# Design review of a nanobody against a Cytophagales nuclear pore complex subunit

Target sequence: MEKFFIEPTRVTPLVNFDPEEGILEVKGRSSPENSILFYQKIIDSLDEFAESGGDEFTANFSFEYFNTSSSKCLFDVFKKLSKINDEGKELTINWFYEEDDEDMMEAGEDYADLLDLDFNFREIEEFD

Starting nanobody: DVQLQASGGGSVQAGGSLRLSCVASQNLESLAAMGWYRQVPGSQRERVALILEDRTALAGSVEGRFTISRDNAKNSIYLQMNNLKPEDSAVYYCRALASGYYWGQGTQVTVSS

Predicted complex (target, then binder):
């Protein structure tokens, strides 16, 4: 498992994956032209972490926006997080959302319910 | 982005049934979770039912009475509502799971006692 960092763009989020620390961070806007291609490395890395990583994992999501194609890829990301949880690792998921962003809050709740995962919902005033 | 059109609302007496339909403008298999929400004017919207692949989630207030399903060949999801109660009266909306999603038009369900 390799640590990797993806710089954010106007249409793709920042991604920080650190398997030694057991951390995934995804931050920003997600409307890539090819969502499957963009998210594939995250999905493969989480799959590998579930099989051979440490006993704890923390995933932080700070989306300003994501489109429907990203939403489908995010479901696959959360399925891999569910696999980490099912294998007895301690999983922490933090879902950050801006004050007044009802749609983002609800999106997090929808993922949590569909996958039977516990999210920590973190309200913030404004993303930087 | 995706366009969604909800229909099938109407007026019914308590204990009755209705079936709502939602047609998507693109292939349902390419979409994330789909769902039904409802809102009474002046209140926060309530999540009613979600479907993704073979998984579903229902609000506790409708469990045992409502069923969500999908038909990929027709690019549609459905909400079967049985044993309707006056408190089920609301505008019902369908949506695909995404941030910033446009809610579009809903369909009115009115249940009289």
């Amino acid at each position: 498992m390799e640590k990797f960092f993806i710089e954010p763009t106007r249409v793709t989020p920042l991604v920080n994956f650190d398997p030694e620390e057991g951390i995934l961070e995804v931050k920003g806007r997600s409307s890539p032209e090819n969502s499957i291609l963009f998210y594939q490395k995250i999905i493969d890395s989480l799959d590998e972490f579930a099989e051979s990583g440490g006993d704890e994992f923390t995933a932080n999501f700070s989306f300003e926006y994501f489109n429907t194609s990203s939403s489908k890829c995010l479901f696959d990301v959360f399925k891999k997080l569910s696999k980490i949880n099912d294998e007895g690792k301690e999983l922490t998921i933090n879902w950050f959302y801006e004050e007044d962003d009802e749609d983002m809050m609800e999106a997090g709740e929808d993922y949590a319910d569909l996958l039977d995962l516990d999210f920590n919902f973190r309200e913030i005033e404004e993303f930087d | 982005d995706v366009q969604l059109q909800a229909s099938g609302g109407g007026s019914v007496q308590a204990g009755g049934s209705l079936r709502l339909s939602c047609v998507a403008s693109q292939n349902l298999e390419s979409l994330a979770a789909m769902g039904w929400y409802r809102q009474v004017p002046g209140s926060q919207r309530e999540r009613v039912a979600l479907i993704l692949e073979d998984r579903t989630a229902l609000a506790g207030s409708v469990e045992g009475r409502f069923t969500i399903s999908r038909d990929n060949a027709k690019n549609s999801i459905y909400l079967q509502m049985n044993n309707l109660k006056p408190e089920d009266s609301a505008v019902y909306y369908c949506r695909a799971l995404a941030s910033g999603y446009y809610w579009g038009q809903g369909t009115q369900v009115t249940v009289s006692s």

The target was a Cytophagales protein described as a nuclear pore complex subunit, or possibly one domain of it. Its site comprised a loop (Y65, F66, N67) and two helical stretches. One carried F75 and the basic K72 and K79, while the other ran from the acidic D103, E106 and D110 to the hydrophobic L114 and L115.

All structures and effects on binding were computed, not measured. Substituted positions belong to the binder, and each mutant was built on the baseline, meaning the best design at that point.

## CDR2 and the CDR3 contact with the target loop

The first mutant combined I to V at position 51, R to K at position 55 and S to L at position 99. I51 had no consistent contact, R55 hydrogen-bonded to the backbone of target L114, and S99 bonded to the backbone of target F66 while resting against F66 and M104. The predicted interface was worse than the baseline's. No reliable pose emerged, so no single substitution could be blamed.

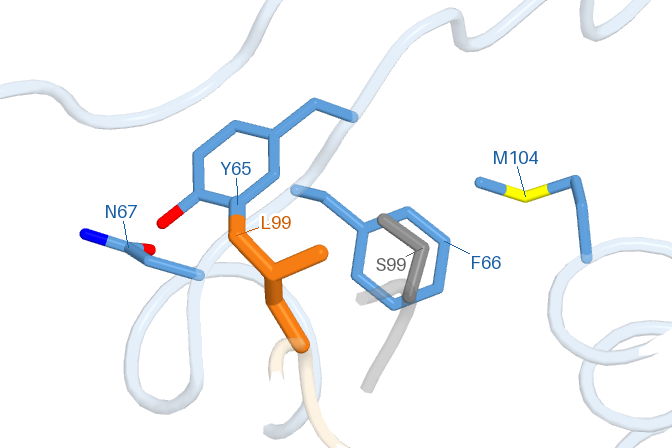
S to L at position 99 near target Y65, F66, N67 and M104, with the old side chain gray, the new one orange and target residues blue. Each close-up shows one of several predicted models, with close polar atoms joined by dashes; the text goes by what most predictions agree on, which may be fewer bonds.

Next came L to V at position 52, L to T at position 97 and S to R at position 99. L52 lay against target F75 and S99 against the loop, while L97 touched target A107, D110 and Y111 and made a backbone hydrogen bond to target S71. The set was predicted to underperform the baseline by a wide margin. The binder could not be placed reliably, perhaps because it lost hydrophobic surface and gained bulk beside the loop.

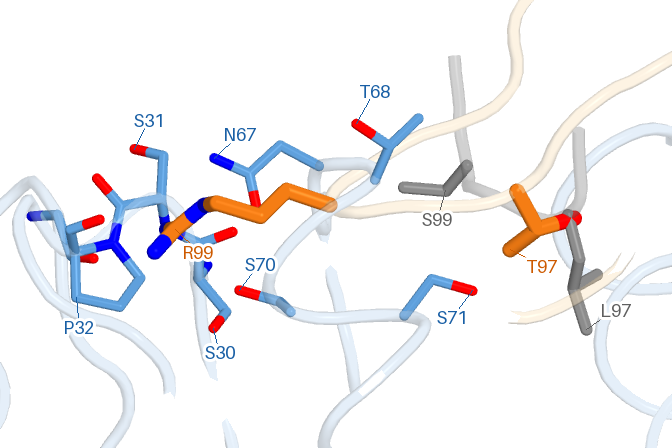
S to R at position 99 and L to T at position 97, laid onto the earlier pose near target N67, T68 and S71.

A to S at position 57 altered a residue that grazed target D113. It neither helped nor hurt predicted binding. The serine skimmed target D113 and L114, apparently giving its hydroxyl little to do.

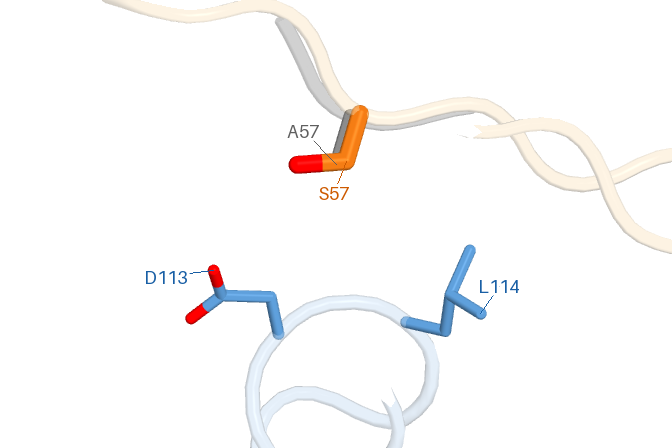
A to S at position 57, with target D113 and L114.

R to M at position 55 replaced the arginine bonded to the backbone of target L114. The binder was expected to attach about as firmly as before. Methionine settled against target F75 and L115, which may have offset the loss of that bond and of the salt bridge from binder E53 to target K79.

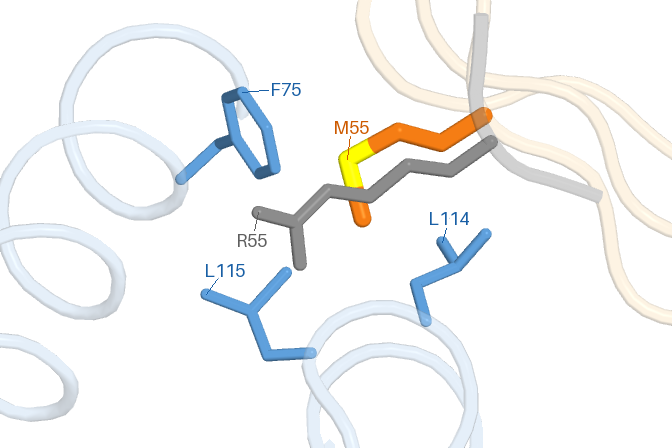
R to M at position 55, with target F75, L114 and L115.

Another mutant joined A to L at position 32, S to L at position 99 and Y to I at position 101. A32 touched target S71, S99 held the loop, and Y101 brushed target D103. The modelled hold was far looser. No dependable pose was found, though crowding by either leucine was a plausible cause.

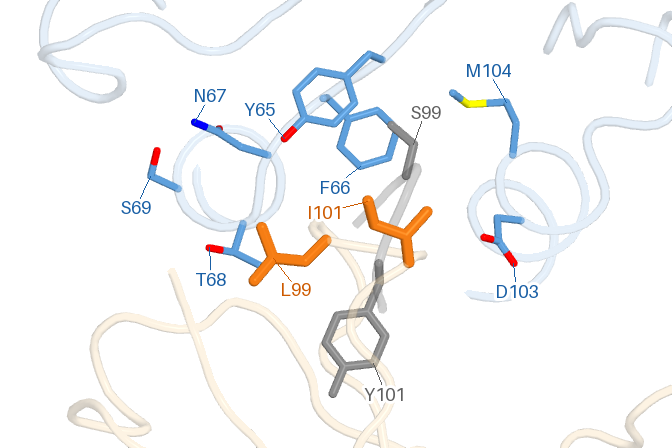
S to L at position 99 and Y to I at position 101, laid onto the earlier pose near target F66, D103 and M104.

G to A at position 100 added a methyl group where glycine just reached target D103. The computed interface was about equal to the baseline's. Alanine made the same marginal contact, suggesting room for the methyl but no use for it.

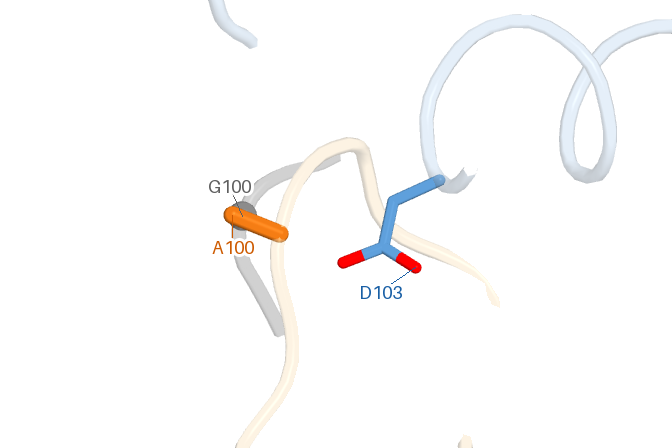
G to A at position 100, with target D103.

L to P at position 50, A to G at position 57 and S to K at position 99 came together. L50 rested on target D110 and L114, A57 grazed target D113, and S99 bonded to target F66. This mutant fell far short of the baseline in the prediction. It gave no trustworthy pose. Proline may have distorted the strand, although every mutant so far that lacked a pose had also enlarged residue 99.

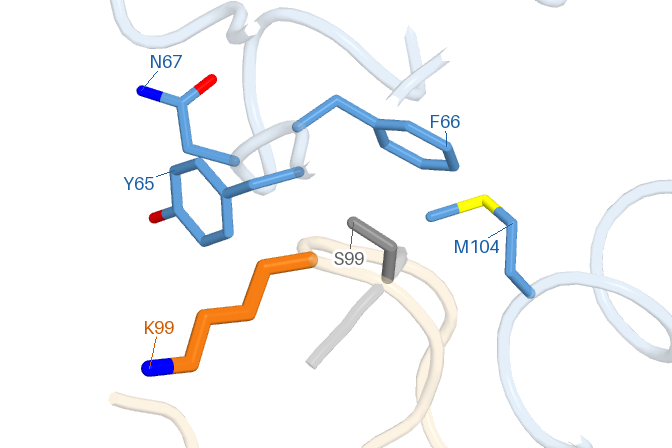
S to K at position 99, with target Y65, F66, N67 and M104.

## The patch around target F75 and L114

L to G at position 52 removed the side chain lying against target F75. It helped predicted binding greatly, and this mutant became the baseline. Glycine only skimmed target L114, while binder R55 lost its hydrogen bond there and came to rest against target D116. CDR2 may have settled differently, but the contacts did not explain so large a gain.

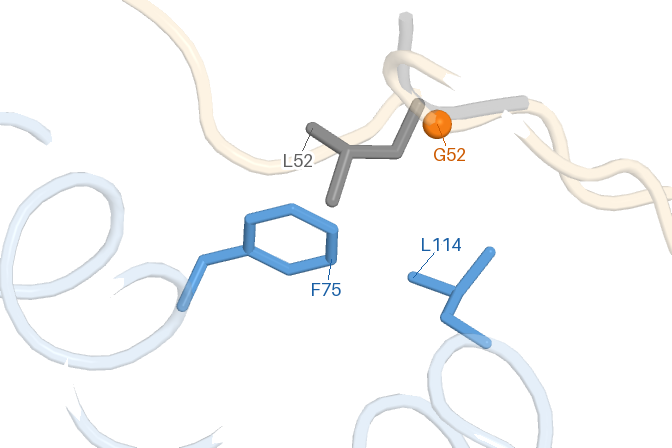
L to G at position 52, with target F75 and L114.

R to T at position 55 shortened the residue now lying on target L114 and D116. The binder was expected to attach less firmly. Threonine scarcely reached target F75 and L114. Since methionine had been tolerated on the earlier baseline, length may have mattered more than charge.

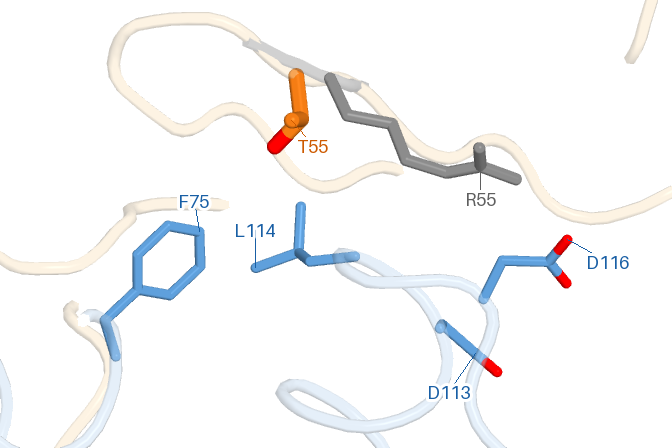
R to T at position 55, with target F75, L114 and D116.

R to T at position 55 was then combined with A to I at position 33 and A to K at position 98. A33 had grazed target L114, and A98 had sat against target F66 and T68. The predicted hold was looser. Isoleucine reached target F75, Y111 and L114, and threonine touched L114, but lysine made only glancing contacts around the loop. Losses at positions 55 or 98 may have outweighed the added packing.

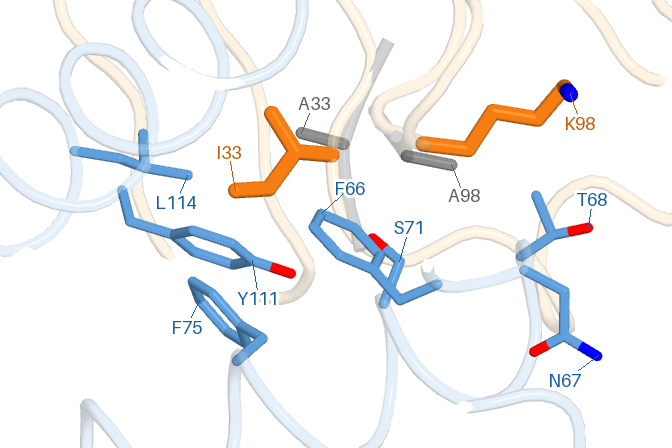
A to K at position 98 and A to I at position 33, with target F66, T68, F75, Y111 and L114.

## The target loop and the charged flanks

S to G at position 99 removed a side chain that touched target Y65, F66 and M104 in this baseline. The predicted interface was better, and the substitution was carried forward. Glycine kept the backbone-to-backbone hydrogen bond with target F66, and binder W103 gained a bond to target D103. The main chain probably supplied what mattered here, and glycine may have let it fit more easily.

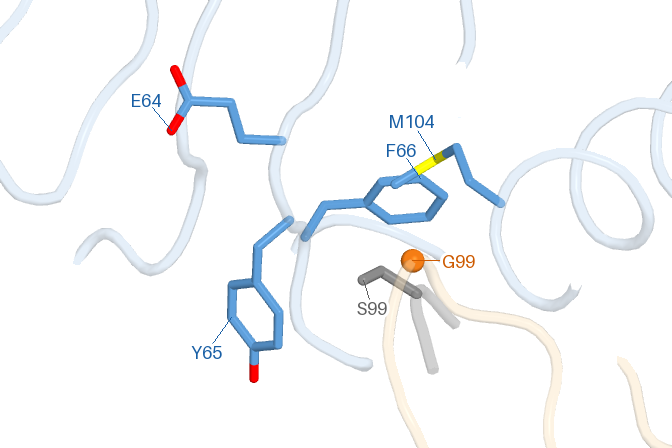
S to G at position 99, with target Y65, F66 and M104.

E to Y at position 53 replaced a glutamate then forming a salt bridge with target K72. The mutant was predicted to underperform the baseline badly. Tyrosine lay on target F75 and hydrogen-bonded to target D76 and K79, yet this apparently could not replace the charge pair. Binder R55 also came close to the like-charged target K79, although binder D54 gained a salt bridge there.

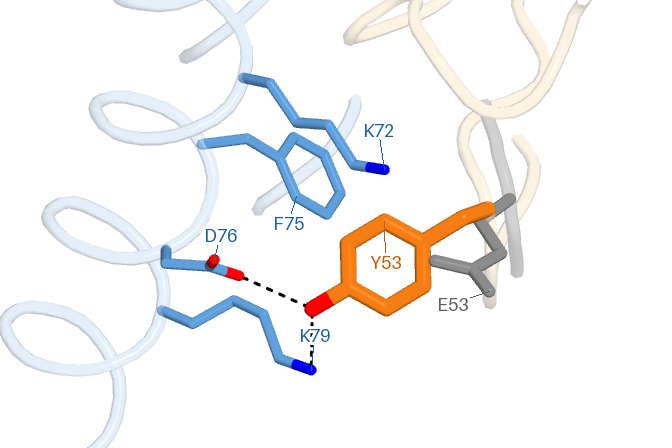
E to Y at position 53, with target K72, F75, D76 and K79.

The next mutant carried E to D at position 29, A to K at position 98 and G to R at position 100. The E29 backbone bonded to target K72, A98 touched target T68, and G100 brushed target Y65, F66 and D103. Together they hurt predicted binding. The pose shifted, with D29 keeping the backbone bond, K98 and R100 making little contact, and binder Y37 losing its hydrogen bond to target D110. Both mutants containing K98 had fared worse, though neither isolated it.

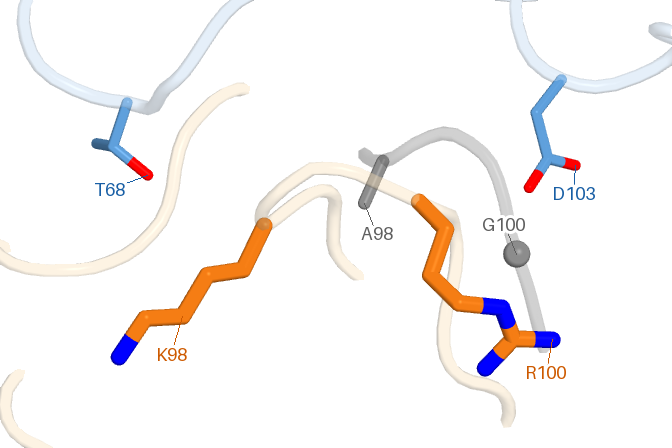
A to K at position 98 and G to R at position 100 near target T68 and D103, with the old binder laid onto the new pose.

G to Y at position 99 put a ring on the residue whose backbone paired with target F66. The binder was expected to attach far less firmly. Tyrosine touched target Y65, F66, D103 and M104 and bonded to target D101, but binder A98 lost contact with target T68 and binder R45 lost its salt bridge to target D103. Bulk here probably disturbed the neighbouring fit.

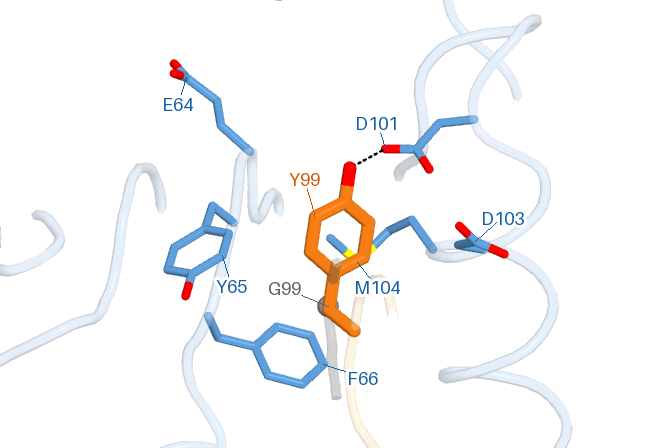
G to Y at position 99, with target Y65, F66, D101, D103 and M104.

## The helical face from target D110 to L114

L to P at position 50 was tried with D to Y at position 54 and Y to L at position 102. L50 rested on target D110 and L114, D54 had no stable partner, and Y102 bonded to target Y65 while touching target N67 and T68. The modelled hold was much looser. Proline retained only target L114, Y54 found no partner, and L102 hardly reached target T68. Losing contact at both helix and loop was the likely cause.

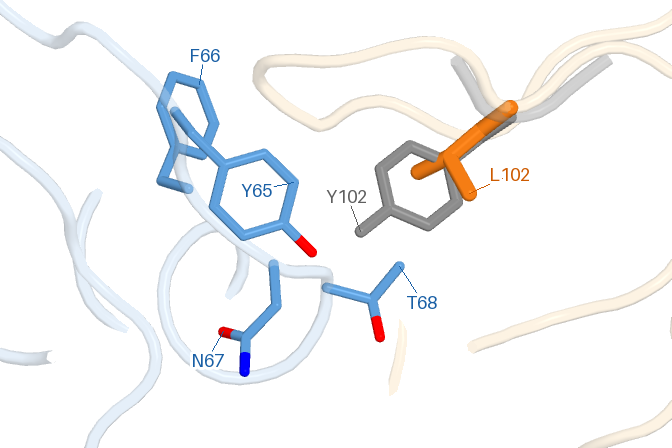
Y to L at position 102, with target Y65, F66, N67 and T68.

A to I at position 33, G to L at position 52 and G to R at position 100 enlarged three small residues. A33 and G52 had grazed target L114, and G100 had brushed target Y65, F66 and D103. The computed interface was better than the baseline's, and all three were kept. In a shifted pose, I33 pressed against target D110, Y111 and L114, L52 covered target F75 and L114, and R100 only skimmed target D103. Fuller hydrophobic packing was a plausible reason, though no substitution could be credited alone. Given the earlier gain from removing L52, its value probably depended on its neighbours and the pose.

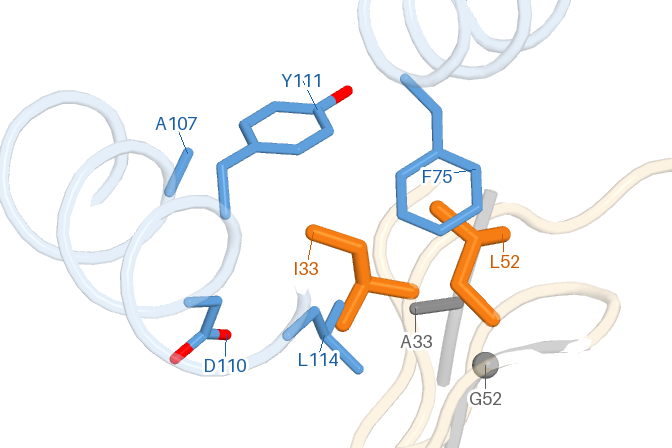
A to I at position 33 and G to L at position 52, with target F75, D110, Y111 and L114.

T to I at position 56 changed a residue at the edge of target L114. The mutant roughly matched the baseline in the prediction. Isoleucine remained just as peripheral, presumably burying little extra surface.

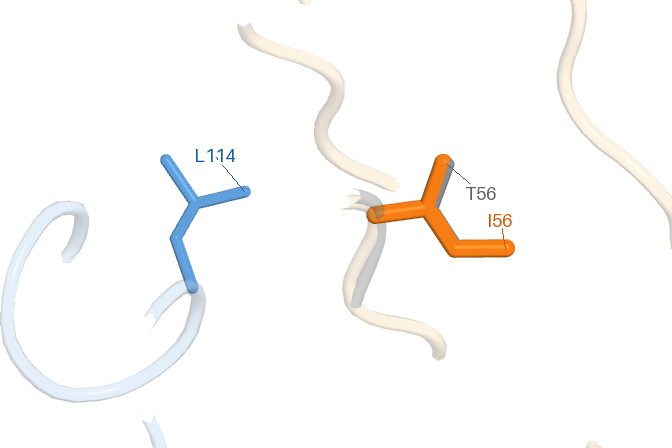
T to I at position 56, with target L114.

A to S at position 57 recurred, with the alanine now resting on target D113 and L114. It made no clear difference to predicted binding. Serine kept both contacts, suggesting that either small residue fitted.

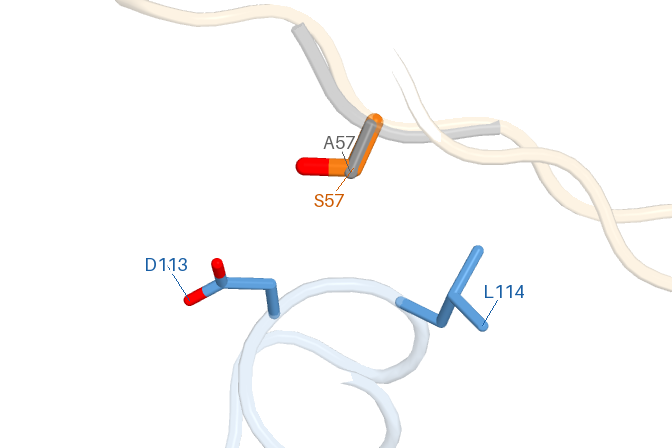
A to S at position 57, with target D113 and L114.

## The whole interface

The best design differed from the start by A to I at position 33, S to G at position 99 and G to R at position 100, with position 52 back to leucine. It was predicted to bind far better than the starting nanobody, through a confidently modelled interface.

Final nanobody: DVQLQASGGGSVQAGGSLRLSCVASQNLESLAIMGWYRQVPGSQRERVALILEDRTALAGSVEGRFTISRDNAKNSIYLQMNNLKPEDSAVYYCRALAGRYYWGQGTQVTVSS

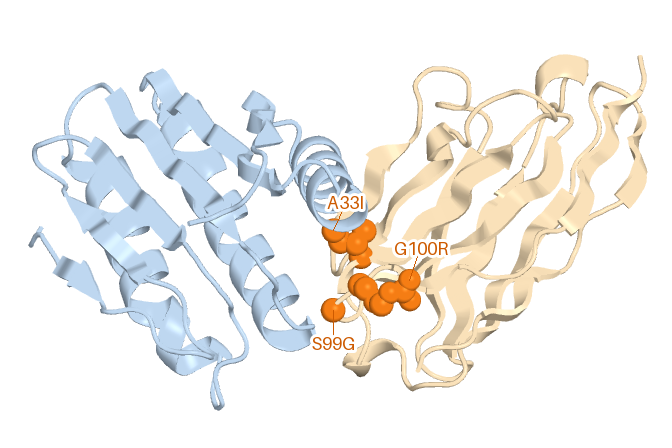
The final complex, with the target pale blue, the binder pale orange and side chains that differ from the start as orange spheres.

The predictions favored a binder that covered target F75, Y111 and L114 with aliphatic side chains, here I33, L50 and L52, although glycine at position 52 did better in an earlier setting. Basic and polar residues met the acidic helix: binder R47 paired with target D113, binder R95 with target E106 and D110, and binder Y37 and Y101 hydrogen-bonded to target D110.

Single substitutions favored glycine at position 99, glutamate over tyrosine at 53 and a long side chain at 55, while positions 56, 57 and 100 tolerated the modest changes tried alone. The predictions argued most consistently against bulk at position 99. Proline at 50, lysine at 98 and the loss of L97 or Y102 also looked unfavorable, but only on the evidence of combined mutants.